# Antibody Fv mutations at the surface of a Nitrosomonas DUF4136 protein

The starting design was an antibody Fv set against two neighbouring patches, one helical and one of strand, on a DUF4136 domain-containing protein from Nitrosomonas. Every structure and binding effect here was computed, not measured. Numbering is sequential along each chain.

Target: MTIRKLTLVFVYTALLGMMAGCASFDRVAVTKFEPTRTDANAQFFKFTAFADAAYPLTSEEAERIRIDWLETWLRDNNYDAKRYEVISRVPVLRKKGVFGDIYDIFYEVRVAK

Starting design: VH: QVQLVQSGAEVKKPGSSVKVSCKASGGSLFNSRVSWVRQAPGQGLEWMGWINVRTGNTNYAQKFQGRVIITADESSNTAYMELNSLKSEDTAVYYCAKAELLLDSDGSGTPTEAFPIWGQGTMVTVSS VL: DIVLTQTPLSLPVSLGDQASISCRSSQSLVDSYGNNALHWYLQKPGQSPKLLIYKASNRASGVPDRFSGSGSGTDFTLKISRVEAEDLGVYFCSQGVNPFTATFGAGTKLELK

Folding the sequences together gives this model.
């Protein structure tokens, strides 16, 4: 097997892996889910997500994805994903990027007990 | 831009019920609250309650607890308000209203209790 | 229960006048994020309410800069620097310091002398 043949196979395999890897997204690496306070009727959380060119700040489709991440966090922590309310959503510019600005989005979430 | 279109005016007898619809176009009601606000003739605005269309969660003003039922159907992009045991005092214009949670690049949006988007109103007249 | 008291209830003006409308709350409207959860609406005759100001001082989209809001805590003011005919109607303040409820003031009617 020649060096050129091996190099071509590696490059092609790496490109396919990158495209296939986009189907599996690690929400732990890109979001945060933190308890903040509790009262007699509810537990409160801070959920931190992001917006960028791929997940625009005002896109309904991107927001569906961000809310799906929140609901996954709720289920993984044994909360009913139908018993929550987002009580605030605050985007904050994190940095200007080459392909558009990048934002953190801070959600306050209330979960009824 | 989301627009809210409500069902037409209704004339009802005391003791009956009314169900007003509020259909959104130009955007989804996904994970948003639809609030209902009424206004008797010559009077101020009175908040009745809300529904979160995604979750089905509701919250009602104490005055209407037990008489109002707010529902929604995400697939038809429509919210509903039903008021039972109608009295002449329930004669009013009924509005649906919602906040705009998705902000533009200035990072400013309306709170869930501030309503930039209103339906045209539905007159409900309760008379014997 | 939070009570909003608007003054005056009726405000006669001439076109071109400066107008000032007060909203006083029975309790602080500062929410857990430090925002004043006080909002202003205009209802013109035969129309739905229109949001003018949210969080005490932020103009809603499309609202002319002759409208300004100020105040904090319990005392809030809406000012119109130069009244135009299209500004006539009833002004309501509202509060949402508890993000699950709302209440409205009784209204201030801005009308021609």
């Amino acid at each position: 097997m020649t060096i050129r043949k091996l190099t071509l196979v590696f490059v092609y395999t790496a490109l396919l892996g990158m495209m296939a890897g986009c189907a599996s997204f690690d929400r732990v690496a890109v979001t945060k889910f933190e308890p903040t306070r509790t009262d007699a009727n509810a537990q409160f959380f801070k959920f931190t997500a992001f917006a960028d060119a791929a997940y625009p700040l005002t896109s309904e489709e991107a927001e569906r994805i961000r809310i799906d991440w929140l609901e996954t966090w709720l289920r993984d922590n044994n909360y009913d994903a139908k018993r929550y309310e987002v009580i605030s959503r605050v985007p904050v510019l994190r940095k200007k990027g080459v392909f558009g600005d990048i934002y953190d989005i801070f959600y306050e979430v209330r979960v009824a007990k | 831009q989301v627009q809210l279109v409500q069902s037409g005016a209704e004339v009802k007898k005391p003791g009956s019920s009314v169900k007003v619809s509020c259909k959104a176009s130009g955007g989804s009601l996904f994970n948003s609250r639809v609030s209902w606000v009424r206004q008797a003739p010559g009077q101020g605005l009175e908040w009745m309650g809300w529904i979160n269309v995604r979750t089905g969660n509701t919250n009602y003003a104490q005055k209407f607890q037990g008489r109002v039922i707010i529902t929604a159907d995400e697939s038809s992009n429509t919210a509903y308000m039903e008021l039972n045991s109608l009295k002449s005092e329930d004669t009013a214009v009924y509005y649906c209203a919602k906040a705009e949670l998705l902000l533009d690049s200035d990072g400013s949006g309306t709170p869930t209790e501030a309503f930039p988007i209103w339906g045209q109103g539905t007159m409900v007249t309760v008379s014997s | 229960d939070i009570v909003l008291t608007q003054t005056p209830l009726s405000l006669p003006v001439s076109l071109g006048d400066q107008a000032s409308i007060s909203c006083r709350s029975s309790q602080s409207l500062v929410d857990s994020y430090g925002n004043n959860a006080l909002h202003w609406y205009l209802q013109k005759p035969g129309q739905s309410p229109k949001l003018l100001i949210y969080k005490a001082s932020n103009r809603a989209s499309g609202v002319p800069d002759r409208f300004s809001g100020s105040g904090s805590g319990t005392d809030f003011t809406l000012k119109i620097s130069r009244v135009e005919a299209e500004d006539l109607g009833v002004y309501f303040c509202s509060q949402g310091v508890n993000p699950f409820t709302a209440t409205f003031g009784a209204g201030t009617k801005l009308e021609l002398k």

VH CDR-H1 and CDR-H2 met the target's charged helical face, from E60 to E71. CDR-H2 also surrounded target E85 on the strand, while CDR-H3 and the VL loops lay further along the sheet.

## 1. VH S28R + W50M + D104T

VH S28 hydrogen-bonded to target E60 and R64, VH W50 rested against target E85, and VH D104 grazed target L57 and T58. The predicted call: worse. No reliable pose emerged, leaving the responsible mutation unclear.

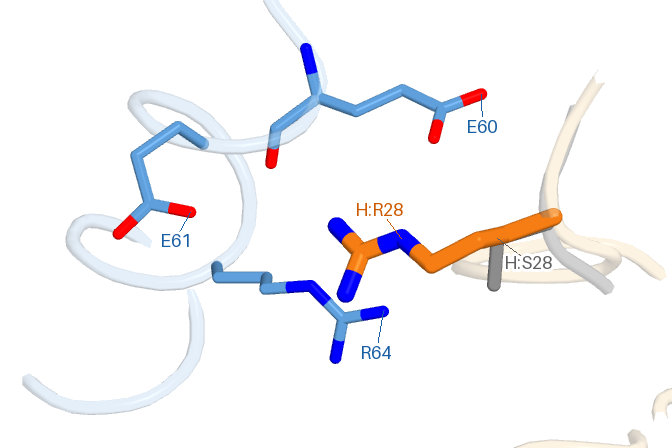
VH S28R overlaid on the earlier pose near target E60, E61 and R64, with the old side chain gray, the new one orange and the target blue. Only one of the repeated predictions is pictured each time, with dashes for its possible hydrogen bonds; only those that persist from model to model count as bonds in the text.

## 2. VH F30L + L103F

VH F30 lay against target R64 and I67, while VH L103 only brushed target T58. With these mutations, the modelled complex seemed far more loosely bound. Its geometry was uncertain. Leucine may have covered the helix less well, but F30L was not tested alone.

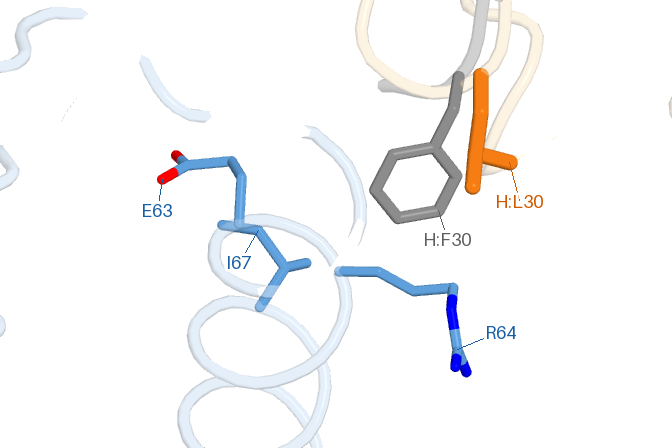
VH F30L beside target E63, R64 and I67.

## 3. VL Y33D

VL Y33 leaned on target E108. All told, the Y33D variant was predicted to bind much more weakly. No dependable pose was found, but aspartate plausibly removed useful packing and put a negative charge beside a glutamate.

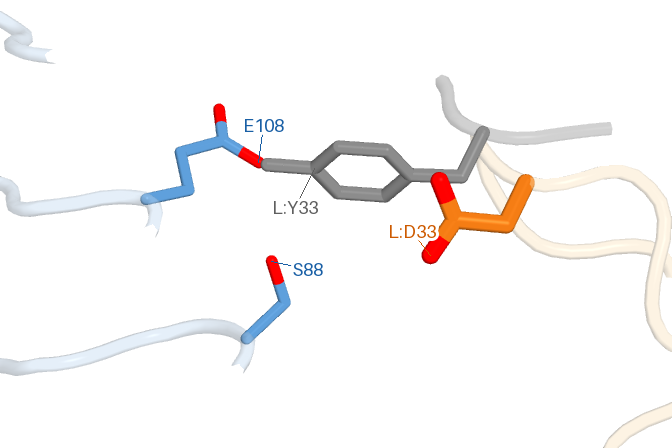
VL Y33D with target S88 and E108.

## 4. VH F30Y

This mutation added a hydroxyl to the ring touching target R64 and I67. With F30Y, the binder was predicted to rank far below the current lead. The complex could not be modelled convincingly. Perhaps the hydroxyl lacked room or a hydrogen-bond partner.

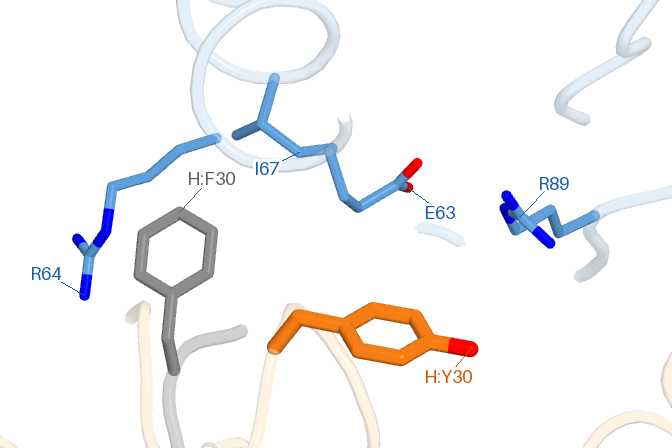
VH F30Y among target E63, R64, I67 and R89.

## 5. VH W50I + L101M

VH W50 contacted target E85, and the VH L101 backbone hydrogen-bonded to target R89. The computed call: far worse. The pose was unresolved. Both replacements of W50 had now accompanied losses, suggesting that its broad ring mattered, though neither was isolated.

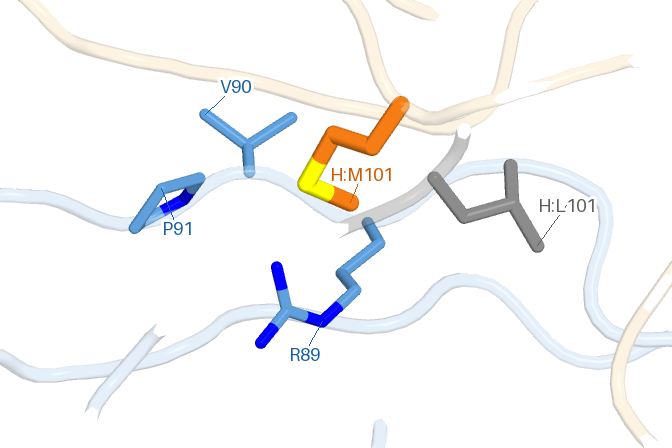
VH L101M overlaid on the earlier pose by target R89, V90 and P91.

## 6. VH R54Q + G107S

VH R54 formed salt bridges with target D68 and E71, despite sitting near the like-charged target R64. VH G107 skimmed target P91. With this pair, the predicted complex seemed much looser. No trustworthy pose resulted. Glutamine cannot form salt bridges, although replacing glycine could also have strained CDR-H3.

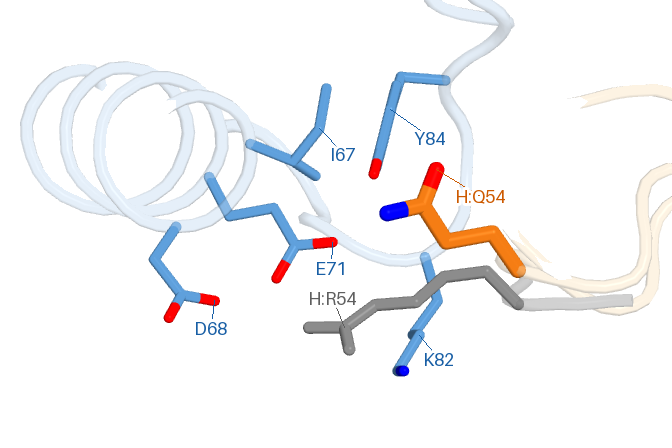
VH R54Q overlaid on the earlier pose near target I67, D68, E71, K82 and Y84.

## 7. VH R54I + VL Y33W

These replaced the arginine bridging target D68 and E71 and the tyrosine against target E108. All told, the variant was expected to bind more weakly. Its placement was uncertain. Losing the positive charge would fit both R54 results, but the tryptophan may have contributed.

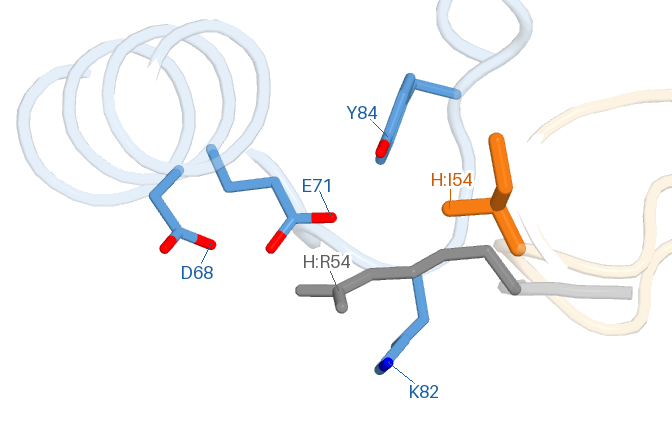
VH R54I overlaid on the earlier pose near target D68, E71, K82 and Y84.

## 8. VH S28N + S105I

VH S28 hydrogen-bonded to target E60 and R64, and the VH S105 backbone to target Y103. With these mutations, the binder was predicted to fall well below the current lead. No clear pose was available to explain the drop.

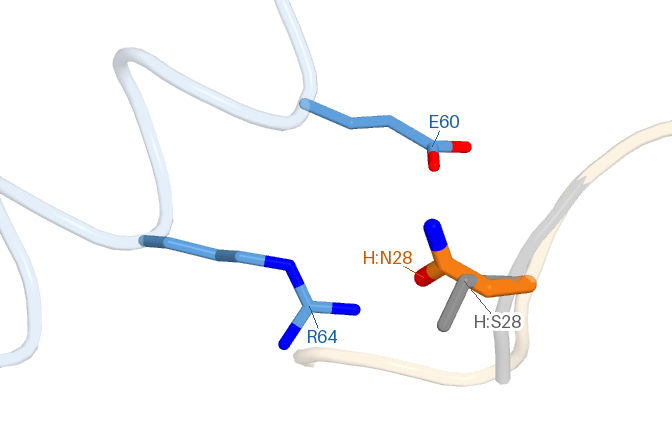
VH S28N overlaid on the earlier pose beside target E60 and R64.

## 9. VH S28R + L101W

Both replacements enlarged hydrogen-bonding residues: VH S28 at target E60 and R64, and VH L101, whose backbone met target R89. The predicted call: worse. The pose was again doubtful. Arginine might have suited E60 yet repelled R64, though tryptophan's bulk was another suspect.

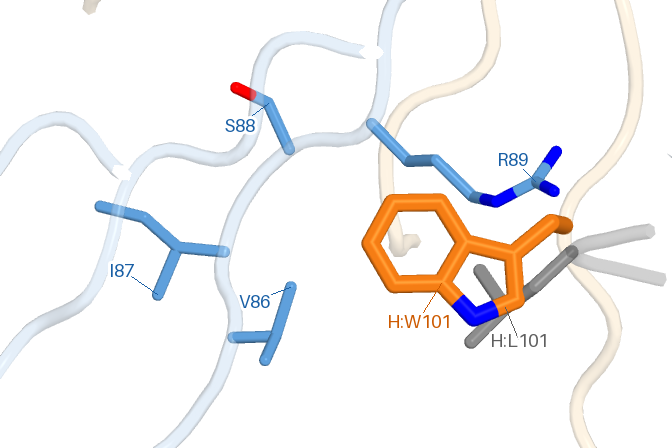
VH L101W along target V86, I87, S88 and R89.

## 10. VH E113N

VH E113, in CDR-H3, had no lasting target contact. With E113N, the modelled complex seemed more tightly bound, and this became the current lead.

The asparagine made no steady contact either. However, the backbone hydrogen bond to target R89 passed from VH L101 to G107, VH N57 gained packing on target E85, and VH N31 left target I67. Removing the charge may have let the loop resettle.

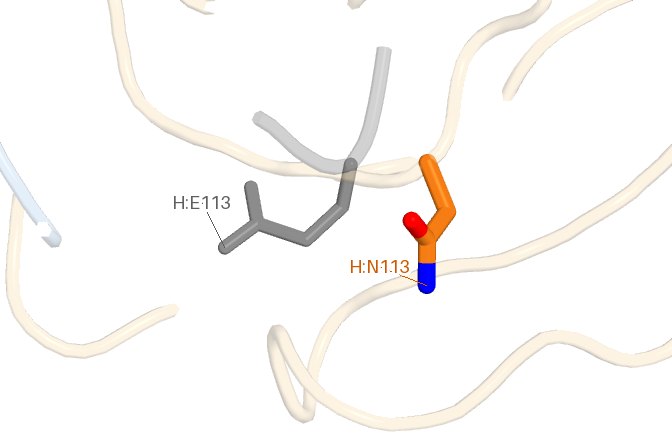
VH E113N, with no target residue close enough to draw.

## 11. VH N31L + P111F

VH N31 now lacked a stable contact, while VH P111 rested on target I87. All told, this variant was predicted to bind more strongly, and both mutations were kept.

VH L31 packed against target E63 and I67, whereas VH F111 only grazed target V86 and I87. Hydrophobic cover on the helix was a plausible explanation, but the two effects were not separated.

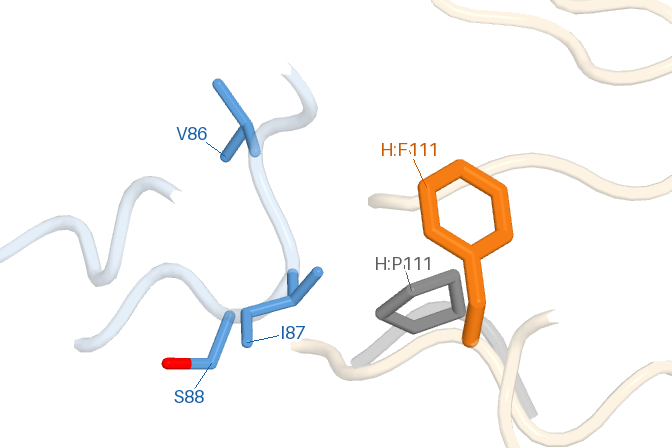
VH P111F beside target V86, I87 and S88.

## 12. VH T110A + VL F100P

VH T110 touched target S88, and VL F100 lay against target E85 and R110. With this pair, the binder was predicted to rank below the current lead, which stayed.

The alanine still reached S88, but the proline made no steady contact, and VH T55 lost its hydrogen bond to E85. Losing the aromatic ring probably outweighed small gains elsewhere.

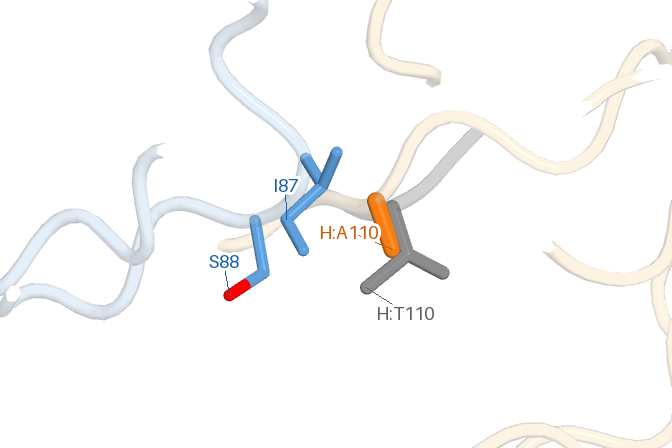
VH T110A next to target I87 and S88.

## 13. VH L102I + L103I

VH L102 packed against target R89, while VH L103 had no persistent contact. The computed call: better, making this the current lead.

The isoleucines kept those same roles, but VH F111 gained a backbone-to-backbone hydrogen bond with target I87. Branching nearer the backbone may have helped shape CDR-H3 against the strand.

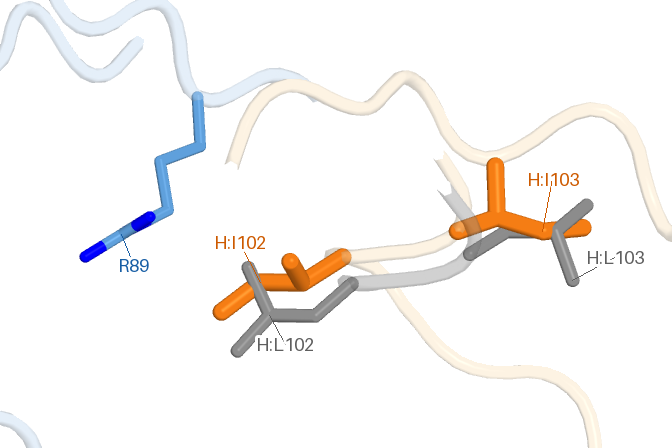
VH L102I and L103I near target R89.

## 14. VH I102L + S105D + F111W

VH I102 touched target R89, and VH S105 had no steady partner. VH F111 packed on target V86 and shared a backbone hydrogen bond with I87. With these mutations, the predicted complex seemed tighter, and all were carried forward.

The restored leucine still met R89, and the aspartate found no regular partner. VH W111 packed on I87 and hydrogen-bonded to the V86 backbone. Tryptophan's ability to combine both roles may have helped, even though VH L101 lost its packing on target S88 and R89.

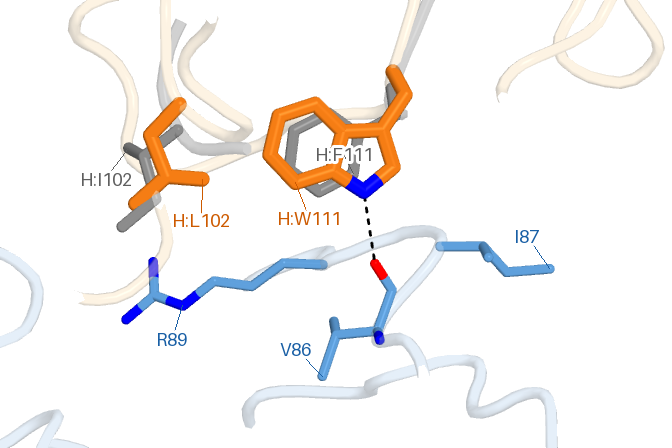
VH F111W and I102L with target V86, I87 and R89.

## 15. VH S28T + F115L + VL N98R

VH S28 hydrogen-bonded to target E60, while VH F115 and VL N98 had no sustained target contacts. All told, the variant was expected to bind far more weakly and was dropped. Without a credible pose, the contacts offered no explanation.

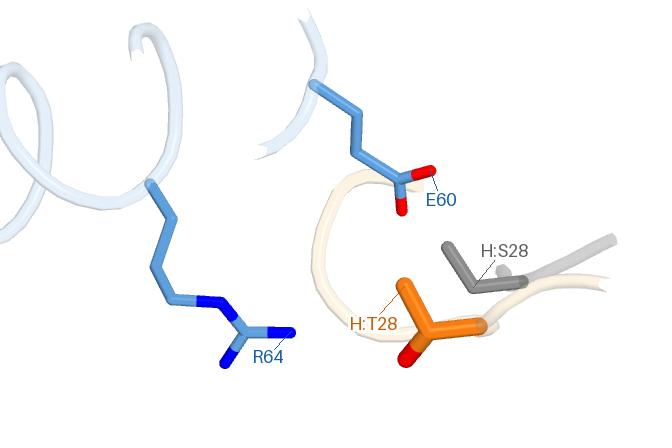
VH S28T beside target E60 and R64.

## 16. VH S28G + F30Y + L101F

VH S28 bonded to target E60, VH F30 covered target E60, E63, R64 and I67, and VH L101 touched target V86. With these mutations, the binder was predicted to rank far below the current lead.

The glycine lost the hydrogen bond, and the tyrosine retained only R64. VH F101 spread along target V86 through R89, but VH W50 and N57 stopped packing on target E85. The extra strand contact apparently could not compensate, consistent with the earlier result for F30Y alone.

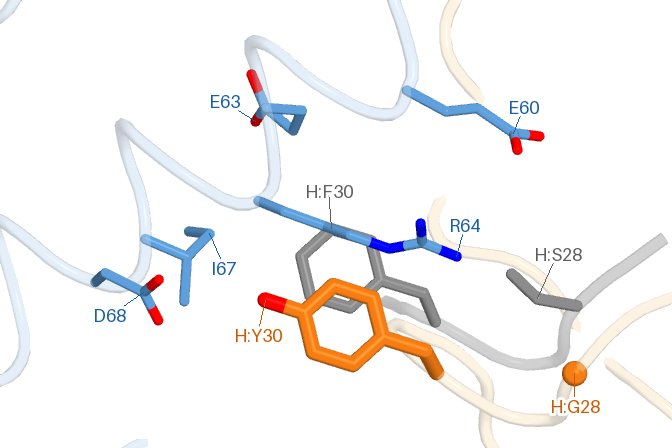
VH F30Y and S28G against target E60, E63, R64, I67 and D68.

## The final design and what the predictions favored

Candidate 14 was best overall, carrying VH N31L + L103I + S105D + P111W + E113N. It was predicted to bind far better than the start, with a confidently modelled interface.

Final design: VH: QVQLVQSGAEVKKPGSSVKVSCKASGGSLFLSRVSWVRQAPGQGLEWMGWINVRTGNTNYAQKFQGRVIITADESSNTAYMELNSLKSEDTAVYYCAKAELLIDDDGSGTWTNAFPIWGQGTMVTVSS VL: DIVLTQTPLSLPVSLGDQASISCRSSQSLVDSYGNNALHWYLQKPGQSPKLLIYKASNRASGVPDRFSGSGSGTDFTLKISRVEAEDLGVYFCSQGVNPFTATFGAGTKLELK

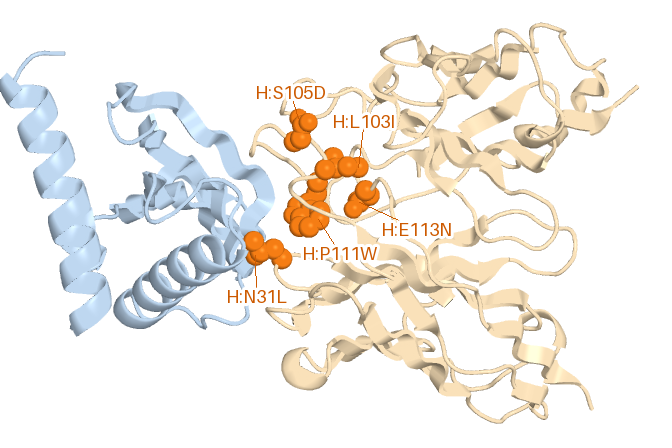
The final complex, with the target pale blue, the binder pale orange and side chains differing from the start as orange spheres.

On the helical face, the predictions favored hydrophobic cover from VH F30 and L31 around target I67, with small, polar VH S28 at target E60. Complementary charges flanked this patch: VH R54 met target D68 and E71, and framework VH E74 met target R64.

On the sheet, the favored design surrounded target E85 with positive VH R33, aromatic W50 and polar N52, T55 and N57. CDR-H3 followed target V86 through R89, using backbone hydrogen bonds from VH G107 and G109 and packing from L101, L102, T110 and W111. Aromatic VL Y33 and F100 met target E108 and R110, and neutral asparagine was preferred to glutamate at VH 113.

The predictions argued most directly against tyrosine at VH 30 and aspartate at VL 33. They also discouraged replacing VH S28, W50, R54 or L101, or VL F100, although that evidence came only from combined mutations.